Researcher: The target is peptide deformylase from Bacillales, possibly a single domain of it: MCVIYLVDEHGIEHEYFFINPKIIRESVHKIYLPQGEGCLSVDRPIYGIVPRNERITVKYKNLYGEEKILKLKGHASIVAQHEIDHLNGVMFFEHIDKVSPLSPPNNATSIY

The starting minibinder is: MPYILITVSLERLERLLEEAKLPSEETKRFTSIIKRAKKSGKSKTITFVFPPDSSSPFIRFLIFLARRRR

The two are predicted to dock like this:
């Protein structure tokens, strides 16, 4: 399970509790956070562009065991992909280009 | 200002929430999120995503700690 607390651009707070989340659809277009991704438990900063799908569809169970399907975009899409990777033992820095870590792919745009 | 993504362990969040001595409504909100995450037994962390100018005192505290503890 992953737990996400997100504050959107309107100041509205969103709580996501995803049990066994799976991405069942994903966009071709990629986005990235210009400052990268991180974790407070990481001993040292790891810098680099982490390309993520701009839009995804997630199938998951809620805290009541009900199956749900949710379409996410932008920051919510980024964090959901970050957390789903964690559940699969994948860290954000594994997506960083080892040759050109600060160069975004051609099909990726920054999101602030 | 770009959005900030911070992942924090449930154990650390509980200690931070106790130390912060927040207003009762904010304390109740985050305590509820932490309690539900712990009760499931399936999560060790909560990931916060927010603009850097969040009005939440607890979020501002997390930002402060993230910037100082590197």
């Amino acid at each position: 399970m992953c737990v996400i607390y997100l504050v959107d651009e309107h100041g509205i707070e969103h709580e996501y509790f995803f049990i066994n989340p799976k991405i069942i659809r994903e966009s071709v277009h990629k986005i990235y956070l210009p400052q990268g991704e991180g974790c407070l438990s990481v001993d040292r900063p790891i810098y680099g562009i982490v390309p993520r799908n701009e839009r995804i569809t997630v199938k998951y169970k809620n805290l009541y065991g009900e199956e749900k399907i949710l379409k996410l975009k932008g920051h919510a899409s980024i964090v959901a992909q970050h957390e789903i990777d964690h559940l699969n033992g994948v860290m954000f820095f594994e997506h960083i280009d080892k040759v050109s870590p600060l160069s975004p792919p051609n099909n990726a745009t920054s999101i602030y | 200002m770009p959005y900030i993504l911070i992942t924090v362990s449930l154990e650390r969040l509980e200690r931070l929430l106790e130390e912060a001595k927040l207003p009762s409504e904010e304390t109740k909100r985050f305590t509820s999120i932490i309690k539900r995450a712990k009760k499931s037994g399936k999560s060790k962390t909560i990931t916060f995503v927010f603009p850097p100018d969040s009005s939440s005192p607890f979020i501002r505290f997390l930002i402060f700690l993230a910037r100082r503890r590197r």

Modeller: Every structure and binding outcome here comes from computational prediction, not from measurement.

Researcher: Is T7Y, in the binder's first strand, an upgrade?

Modeller: No, it is predicted to be a large downgrade. Binder Thr7 rests against target Cys39 and forms a backbone hydrogen bond with target Leu40. With tyrosine, no reliable bound arrangement emerges, so there are no new contacts to inspect. The aromatic ring may be too bulky for this spot. The starting design remains the current lead.

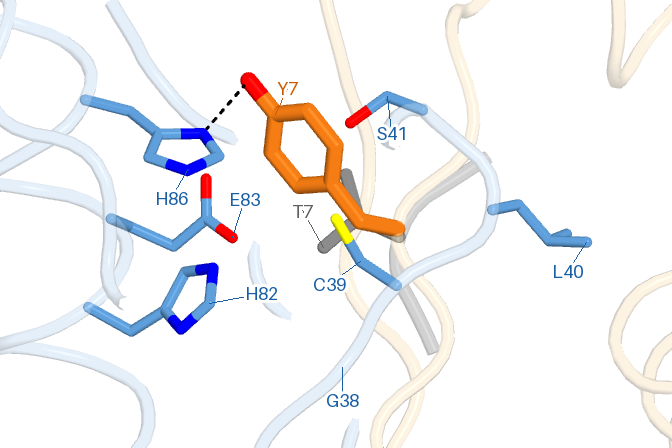
T7Y near target Cys39, Leu40 and His82, with the old side chain in gray, the new one in orange and target residues in blue. Only one of the repeated predictions is pictured each time, with dashes for its possible hydrogen bonds; the description keeps to bonds found in a majority of the models.

Researcher: Does V49M, in the second strand, cost us anything in binding to the target?

Modeller: No, it gains predicted binding. Binder Val49 makes backbone hydrogen bonds with target Tyr5 and Val7, and its side chain touches target Leu6 and Val79. Methionine keeps all of that and also reaches target Leu33, His75 and Ile78. Its longer, flexible side chain probably fills a largely hydrophobic pocket that valine only begins to occupy. Binder Ala37 also gains contact with target Val3. This variant becomes the current lead.

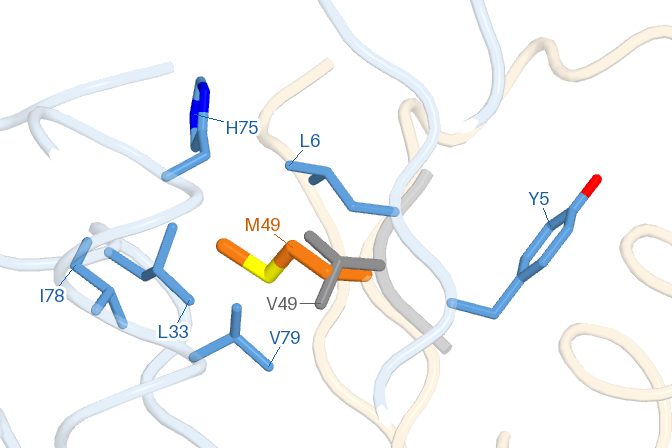
V49M with target Leu6, Leu33, His75, Ile78 and Val79.

Researcher: Would T47A, on the same strand, strengthen how the binder grips the target?

Modeller: No, modelled binding stays roughly where it was. Binder Thr47 pairs through its backbone with target Val3 and Tyr5, touches target Val79 and hydrogen-bonds to target Glu83. Alanine keeps the backbone pairing and still touches Glu83, but loses that side-chain hydrogen bond and the Val79 contact. This suggests that the backbone matters more here than the hydroxyl. The current lead keeps threonine.

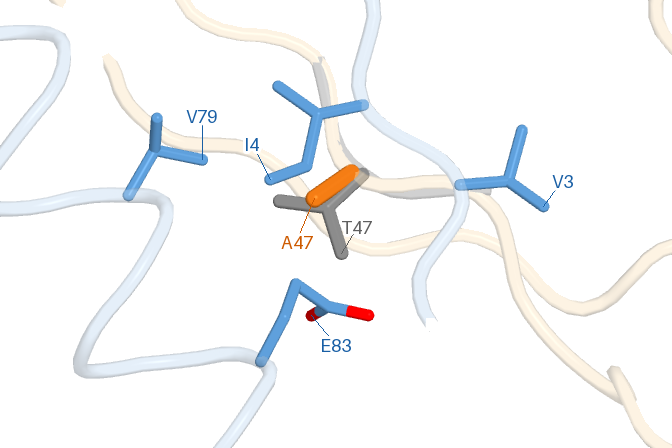
T47A with target Val3, Val79 and Glu83.

Researcher: Is M49S an upgrade?

Modeller: No, the prediction is a large downgrade. Binder Met49 lies among target Leu6, Leu33, His75, Ile78 and Val79, whereas the serine variant has no convincing bound position. Serine could in principle make the same backbone bonds, so the likely problem is a small, polar side chain that leaves the hydrophobic pocket empty. Methionine stays.

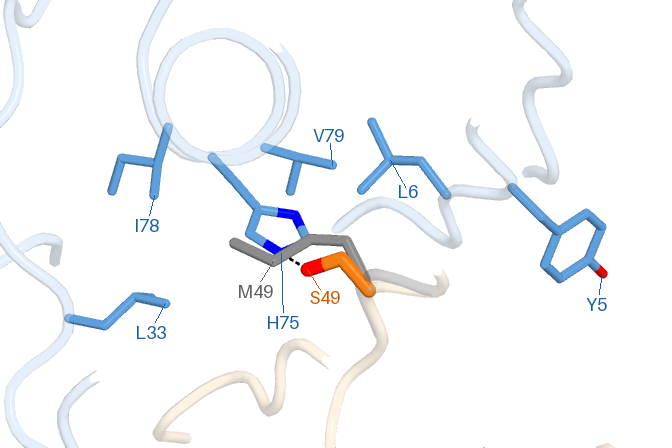
M49S with target Leu6, Leu33, His75, Ile78 and Val79.

Researcher: Does P51L, in the loop after that strand, cost us any binding?

Modeller: Yes, much of the predicted binding is lost. Binder Pro51 sits against target Val7, and with leucine the complex cannot be placed with confidence. Leucine is hydrophobic too, so greasiness alone is apparently not enough. Proline's ring restricts the backbone and may hold the end of the strand in a useful shape. The current lead keeps it.

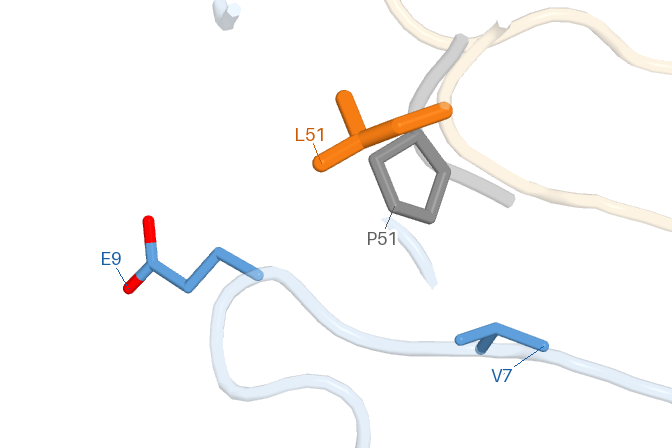
P51L with target Val7 and Glu9.

Researcher: Would R70L, at the binder's C-terminus, strengthen the grip?

Modeller: No, computed binding is about the same. Binder Arg70 only grazes target Tyr47, and leucine makes no lasting contact with the target. A hydrophobic side chain presumably has little to offer where it finds nothing to bury itself against. The replacement is not carried forward.

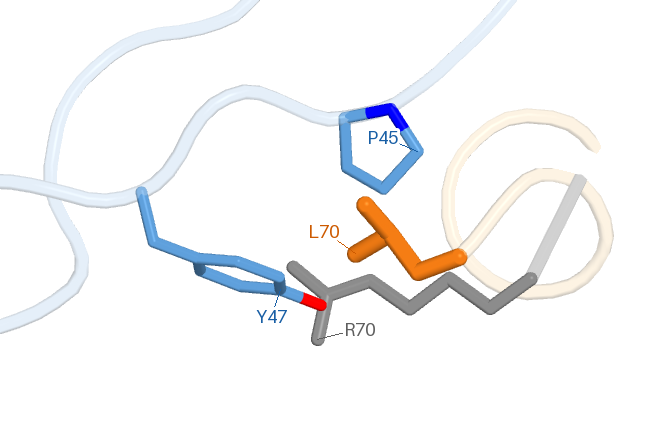
R70L with target Pro45 and Tyr47.

Researcher: Is F50T, in the second strand, an upgrade?

Modeller: Yes, a predicted upgrade. Binder Phe50 touches target Val7, and so does threonine, while binder Lys42 loses its contact with target Ile19. Those contacts don't explain the gain. One possibility is that the large aromatic ring fits awkwardly here and a smaller side chain lets the strand settle. Thr50 joins Met49 in the current lead.

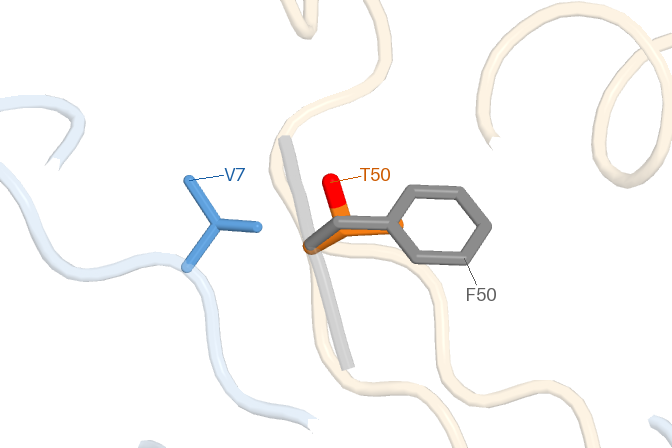
F50T with target Val7.

Researcher: Does L5M, in the first strand, cost us anything?

Modeller: No, it is expected to gain binding. In the current lead, binder Leu5 touches target Glu37, Val79 and His82 and makes a backbone hydrogen bond with target Gly38. Methionine keeps the side-chain contacts and adds target Ile78, though the Gly38 bond disappears, as does a hydrogen bond from binder Thr7 to target His82. The unbranched side chain may fit well enough against the target's helix to outweigh those losses. Met5 is carried forward.

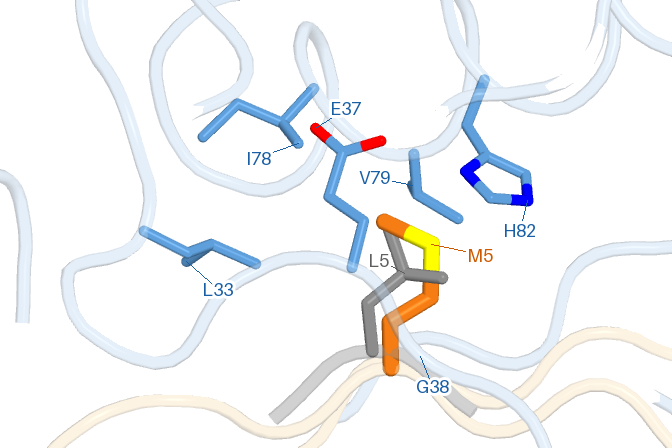
L5M with target Glu37, Gly38, Ile78, Val79 and His82.

Researcher: Would P2H, in the N-terminal loop, tighten the binder's hold?

Modeller: No, predicted binding hardly moves. Binder Pro2 lies against target Gln35. Histidine keeps that contact, adds a hydrogen bond to Gln35 and reaches target Tyr112. Extra contacts at a chain end may be worth little, since exposed polar groups can bond to water just as well. The current lead is unchanged.

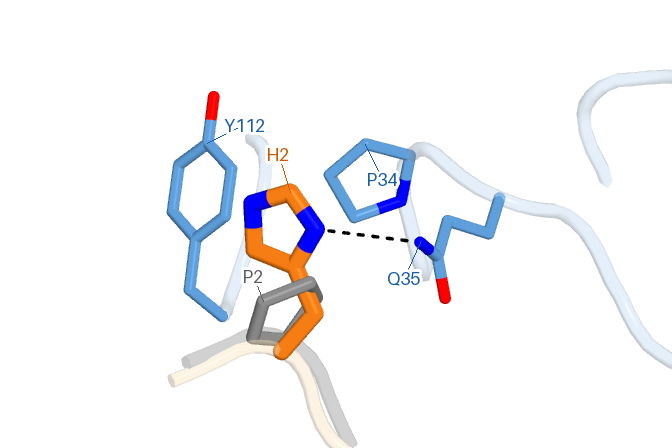
P2H with target Pro34, Gln35 and Tyr112.

Researcher: Is R36W, in the binder's second helix, an upgrade?

Modeller: No, it is modelled as a large downgrade. Binder Arg36 forms a salt bridge with target Glu15 and lies against target Phe17. Tryptophan still touches Phe17 and reaches target Leu63, but it has no charge to pair with the glutamate. The lost salt bridge is the likeliest cause, although the rigid ring's bulk could contribute. Arginine suits this mixed surface because it offers both a hydrocarbon stem and a positive tip, and it stays.

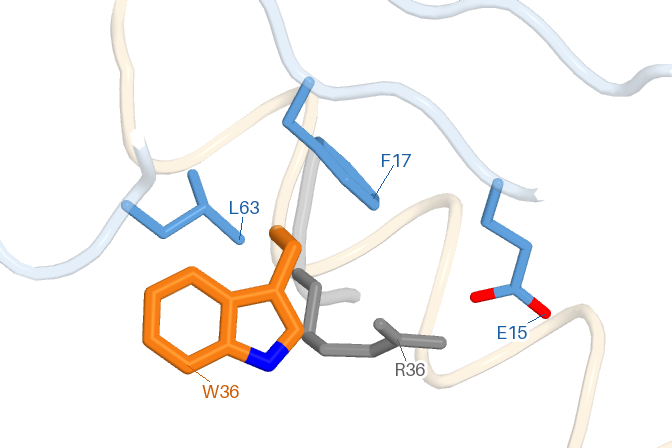
R36W with target Glu15, Phe17 and Leu63.

Researcher: Does I4L, in the first strand, cost us any binding?

Modeller: No cost; predicted binding holds. Binder Ile4 just brushes target Gln35, and leucine has no consistent partner on the target. The two residues are alike in size and hydrophobicity, so the swap probably disturbs little. With nothing gained, the current lead keeps isoleucine.

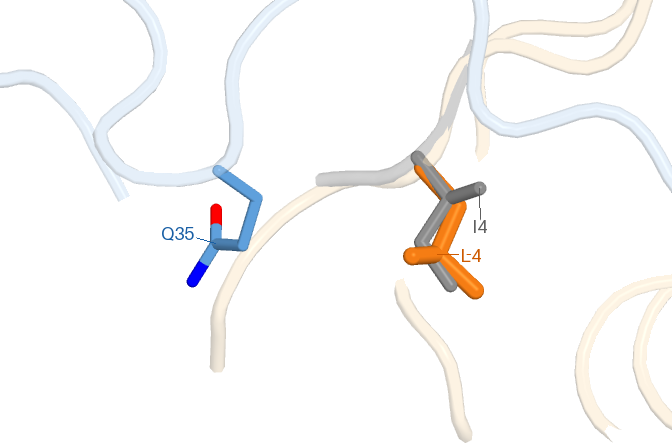
I4L with target Gln35.

Researcher: Would M49T strengthen how the binder grips the target?

Modeller: No, it greatly weakens the predicted grip. Binder Met49 fills the space among target Leu6, Leu33, His75, Ile78 and Val79, and with threonine no dependable bound structure appears. Threonine is shaped much like the valine that was tolerated here in the starting design, but has a hydroxyl in place of a methyl group. Together with the serine result, this suggests that the pocket dislikes polarity as well as rewarding reach. Met49 remains.

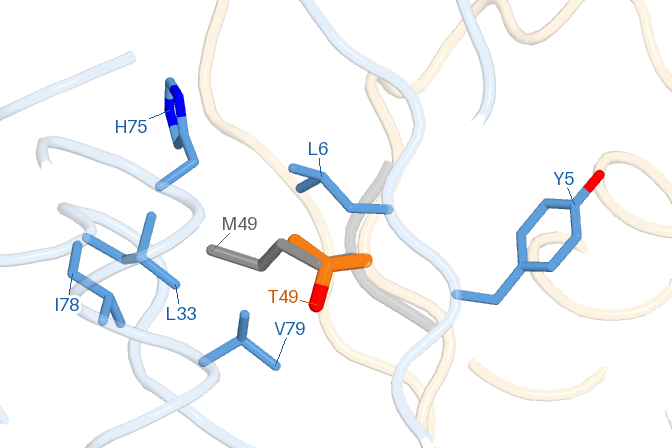
M49T, with the variant laid onto the earlier design's pose, among target Leu6, Leu33, His75, Ile78 and Val79.

Researcher: Is R69K, in the third helix, an upgrade?

Modeller: No, more of a sidegrade in the prediction. Binder Arg69 has only glancing contact with target Leu40 and Val42, and lysine makes no persistent contact. The positive charge is kept, and there seems to be little interaction to lose. The current lead stands.

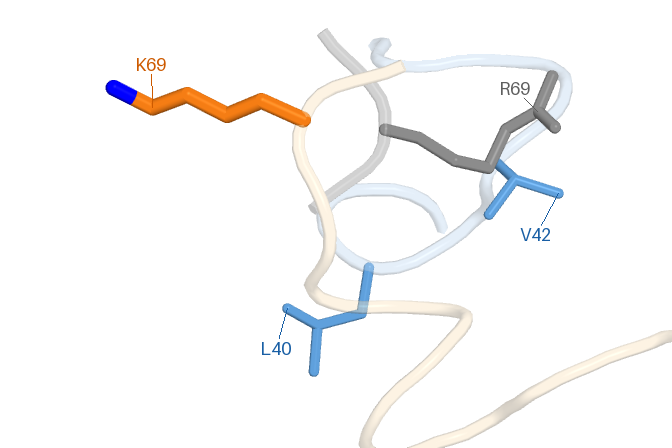
R69K with target Leu40 and Val42.

Researcher: Does P2S cost us anything in binding?

Modeller: No, computed binding holds. Binder Pro2 rests against target Gln35, while serine only skims target Pro34, Gln35 and Tyr112. Proline, histidine and serine fare alike despite their different contacts, so this position appears permissive. Proline stays in the current lead.

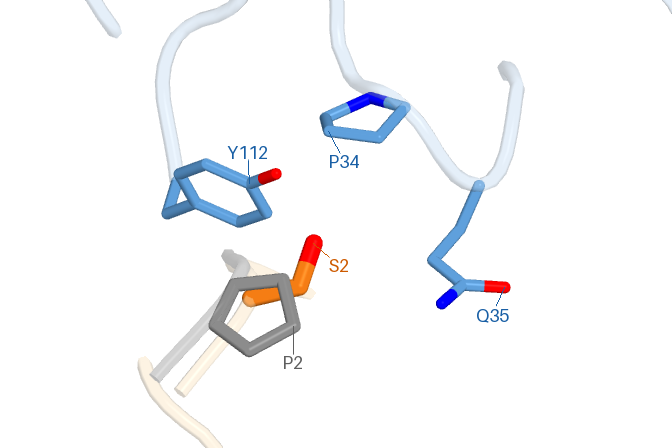
P2S with target Pro34, Gln35 and Tyr112.

Researcher: Would T7E strengthen the grip?

Modeller: No, it is predicted to stay roughly where it was. Binder Thr7's contact with target Cys39 and its backbone bond with target Leu40 are gone, and the glutamate sits close to target Glu83. Like charges should repel, so the contacts don't explain the absence of a penalty. Glutamate is slimmer and more flexible than tyrosine, which may be why it is tolerated. The replacement is not kept.

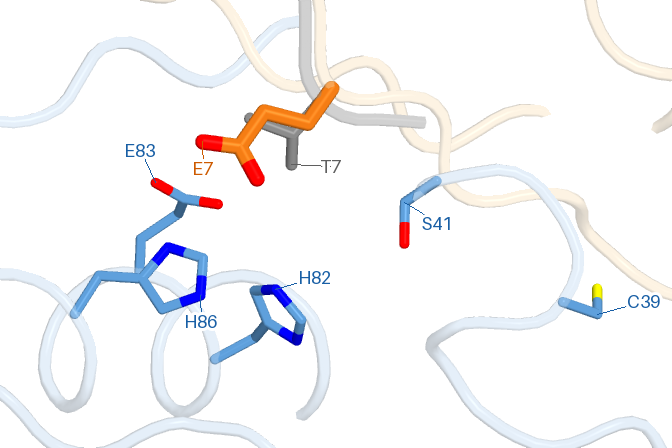
T7E with target Cys39, His82, Glu83 and His86.

Researcher: Is T50L an upgrade?

Modeller: Yes, it is computed to be an upgrade. Binder Thr50 touches target Val7, whereas leucine lies against target Tyr5. Elsewhere, binder Pro2 gains contact with target Pro34, and binder Met49 loses contact with target Leu33. Leucine may give the tyrosine ring a good hydrophobic partner without the rigid bulk of phenylalanine. That would fit the order at this position, with threonine ahead of phenylalanine and leucine ahead of threonine. This variant becomes the current lead.

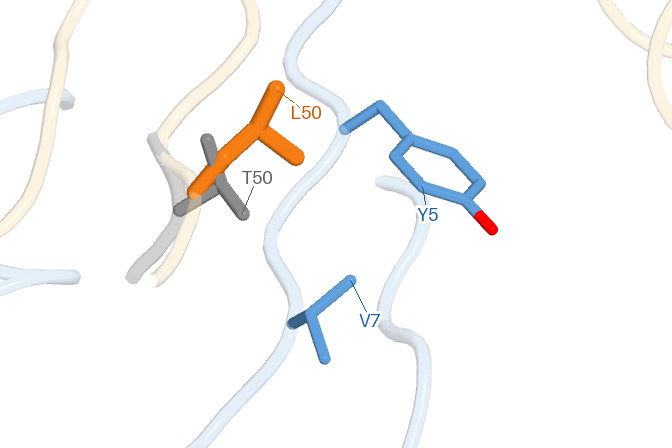
T50L with target Tyr5 and Val7.

Researcher: With Leu50 in place, does T7E cost us any binding?

Modeller: No cost; modelled binding holds. In this lead, binder Thr7 makes only faint contact with target Ser41 and Glu83. Glutamate touches target Cys39 but again brings its negative charge near target Glu83. Target Leu40 also trades partners, losing binder Ile4 and gaining binder Ile6. These small gains and losses may cancel, and the current lead keeps threonine.

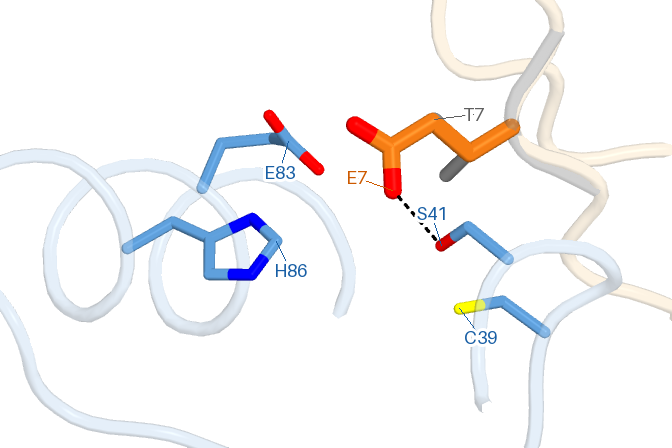
T7E in the Leu50 design, with target Cys39, Ser41, Glu83 and His86.

Researcher: Would I59Q, in the third helix, strengthen the binder's hold?

Modeller: No, it weakens the predicted grip. Binder Ile59 sits against target Tyr5, and glutamine exchanges that nonpolar contact for a hydrogen bond to the same residue. Binder Arg29 also loses its close packing with target Glu13, and binder Ala66 its contact with target Leu40. The hydrogen bond apparently does not repay the lost hydrophobic cover, and the binder's helices may shift a little. Isoleucine stays.

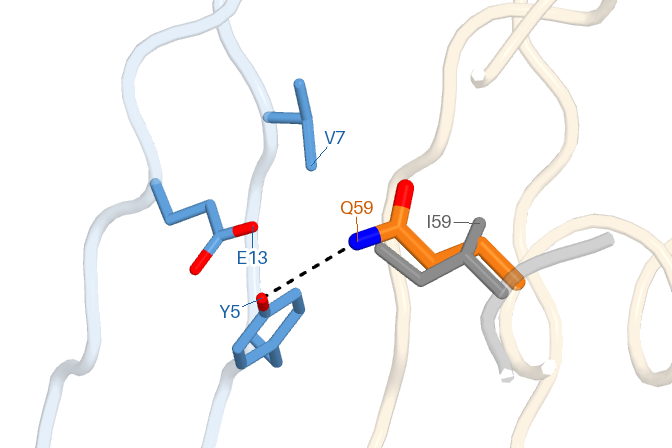
I59Q with target Tyr5, Val7 and Glu13.

Researcher: Which design comes out best overall?

Modeller: The one carrying L5M, V49M and F50L, the last reached by way of threonine. It is predicted to bind far better than the starting design, with a confidently modelled interface. Its sequence is: MPYIMITVSLERLERLLEEAKLPSEETKRFTSIIKRAKKSGKSKTITFMLPPDSSSPFIRFLIFLARRRR

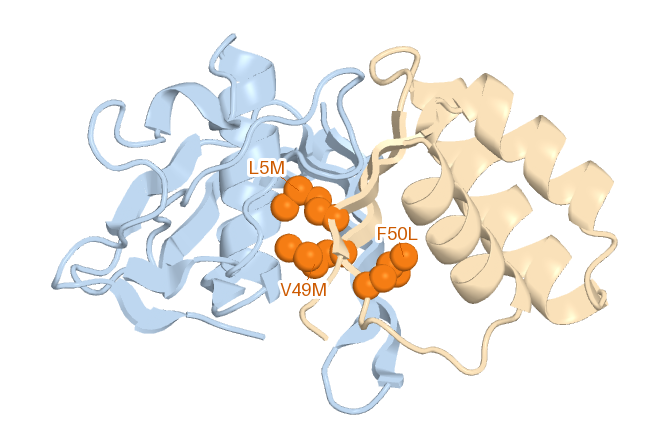
The whole final complex, with the target in pale blue, the binder in pale orange and the side chains that differ from the start as orange spheres.

Researcher: What does this target want from a binder?

Modeller: The predictions favor a strand that pairs with target Val3, Tyr5 and Val7 through the backbone of binder positions 47 and 49. They favor long, flexible hydrophobic side chains at binder positions 49 and 5, with Met49 reaching target Leu6, His75, Ile78 and Val79, and Met5 lying against target Val79 and His82. Around target Tyr5 they favor nonpolar cover from binder Leu50 and Ile59. Binder Phe30, Ile33 and Phe48 also touch that tyrosine, though no variant tests them.

They also favor keeping binder Pro51 beside target Val7, and a positive charge at binder position 36 facing target Glu15. Binder Arg29 makes a similar, untested salt bridge with target Glu13.

The replacements to avoid, on these predictions, are small polar residues at binder position 49, bulky aromatics at 7 and 36, leucine at 51 and glutamine at 59. Those tried at binder positions 2, 4, 47, 69 and 70 make little difference. The added hydrogen bonds bring no predicted gain, while a better hydrophobic fit on the binder's strands appears to offer the most.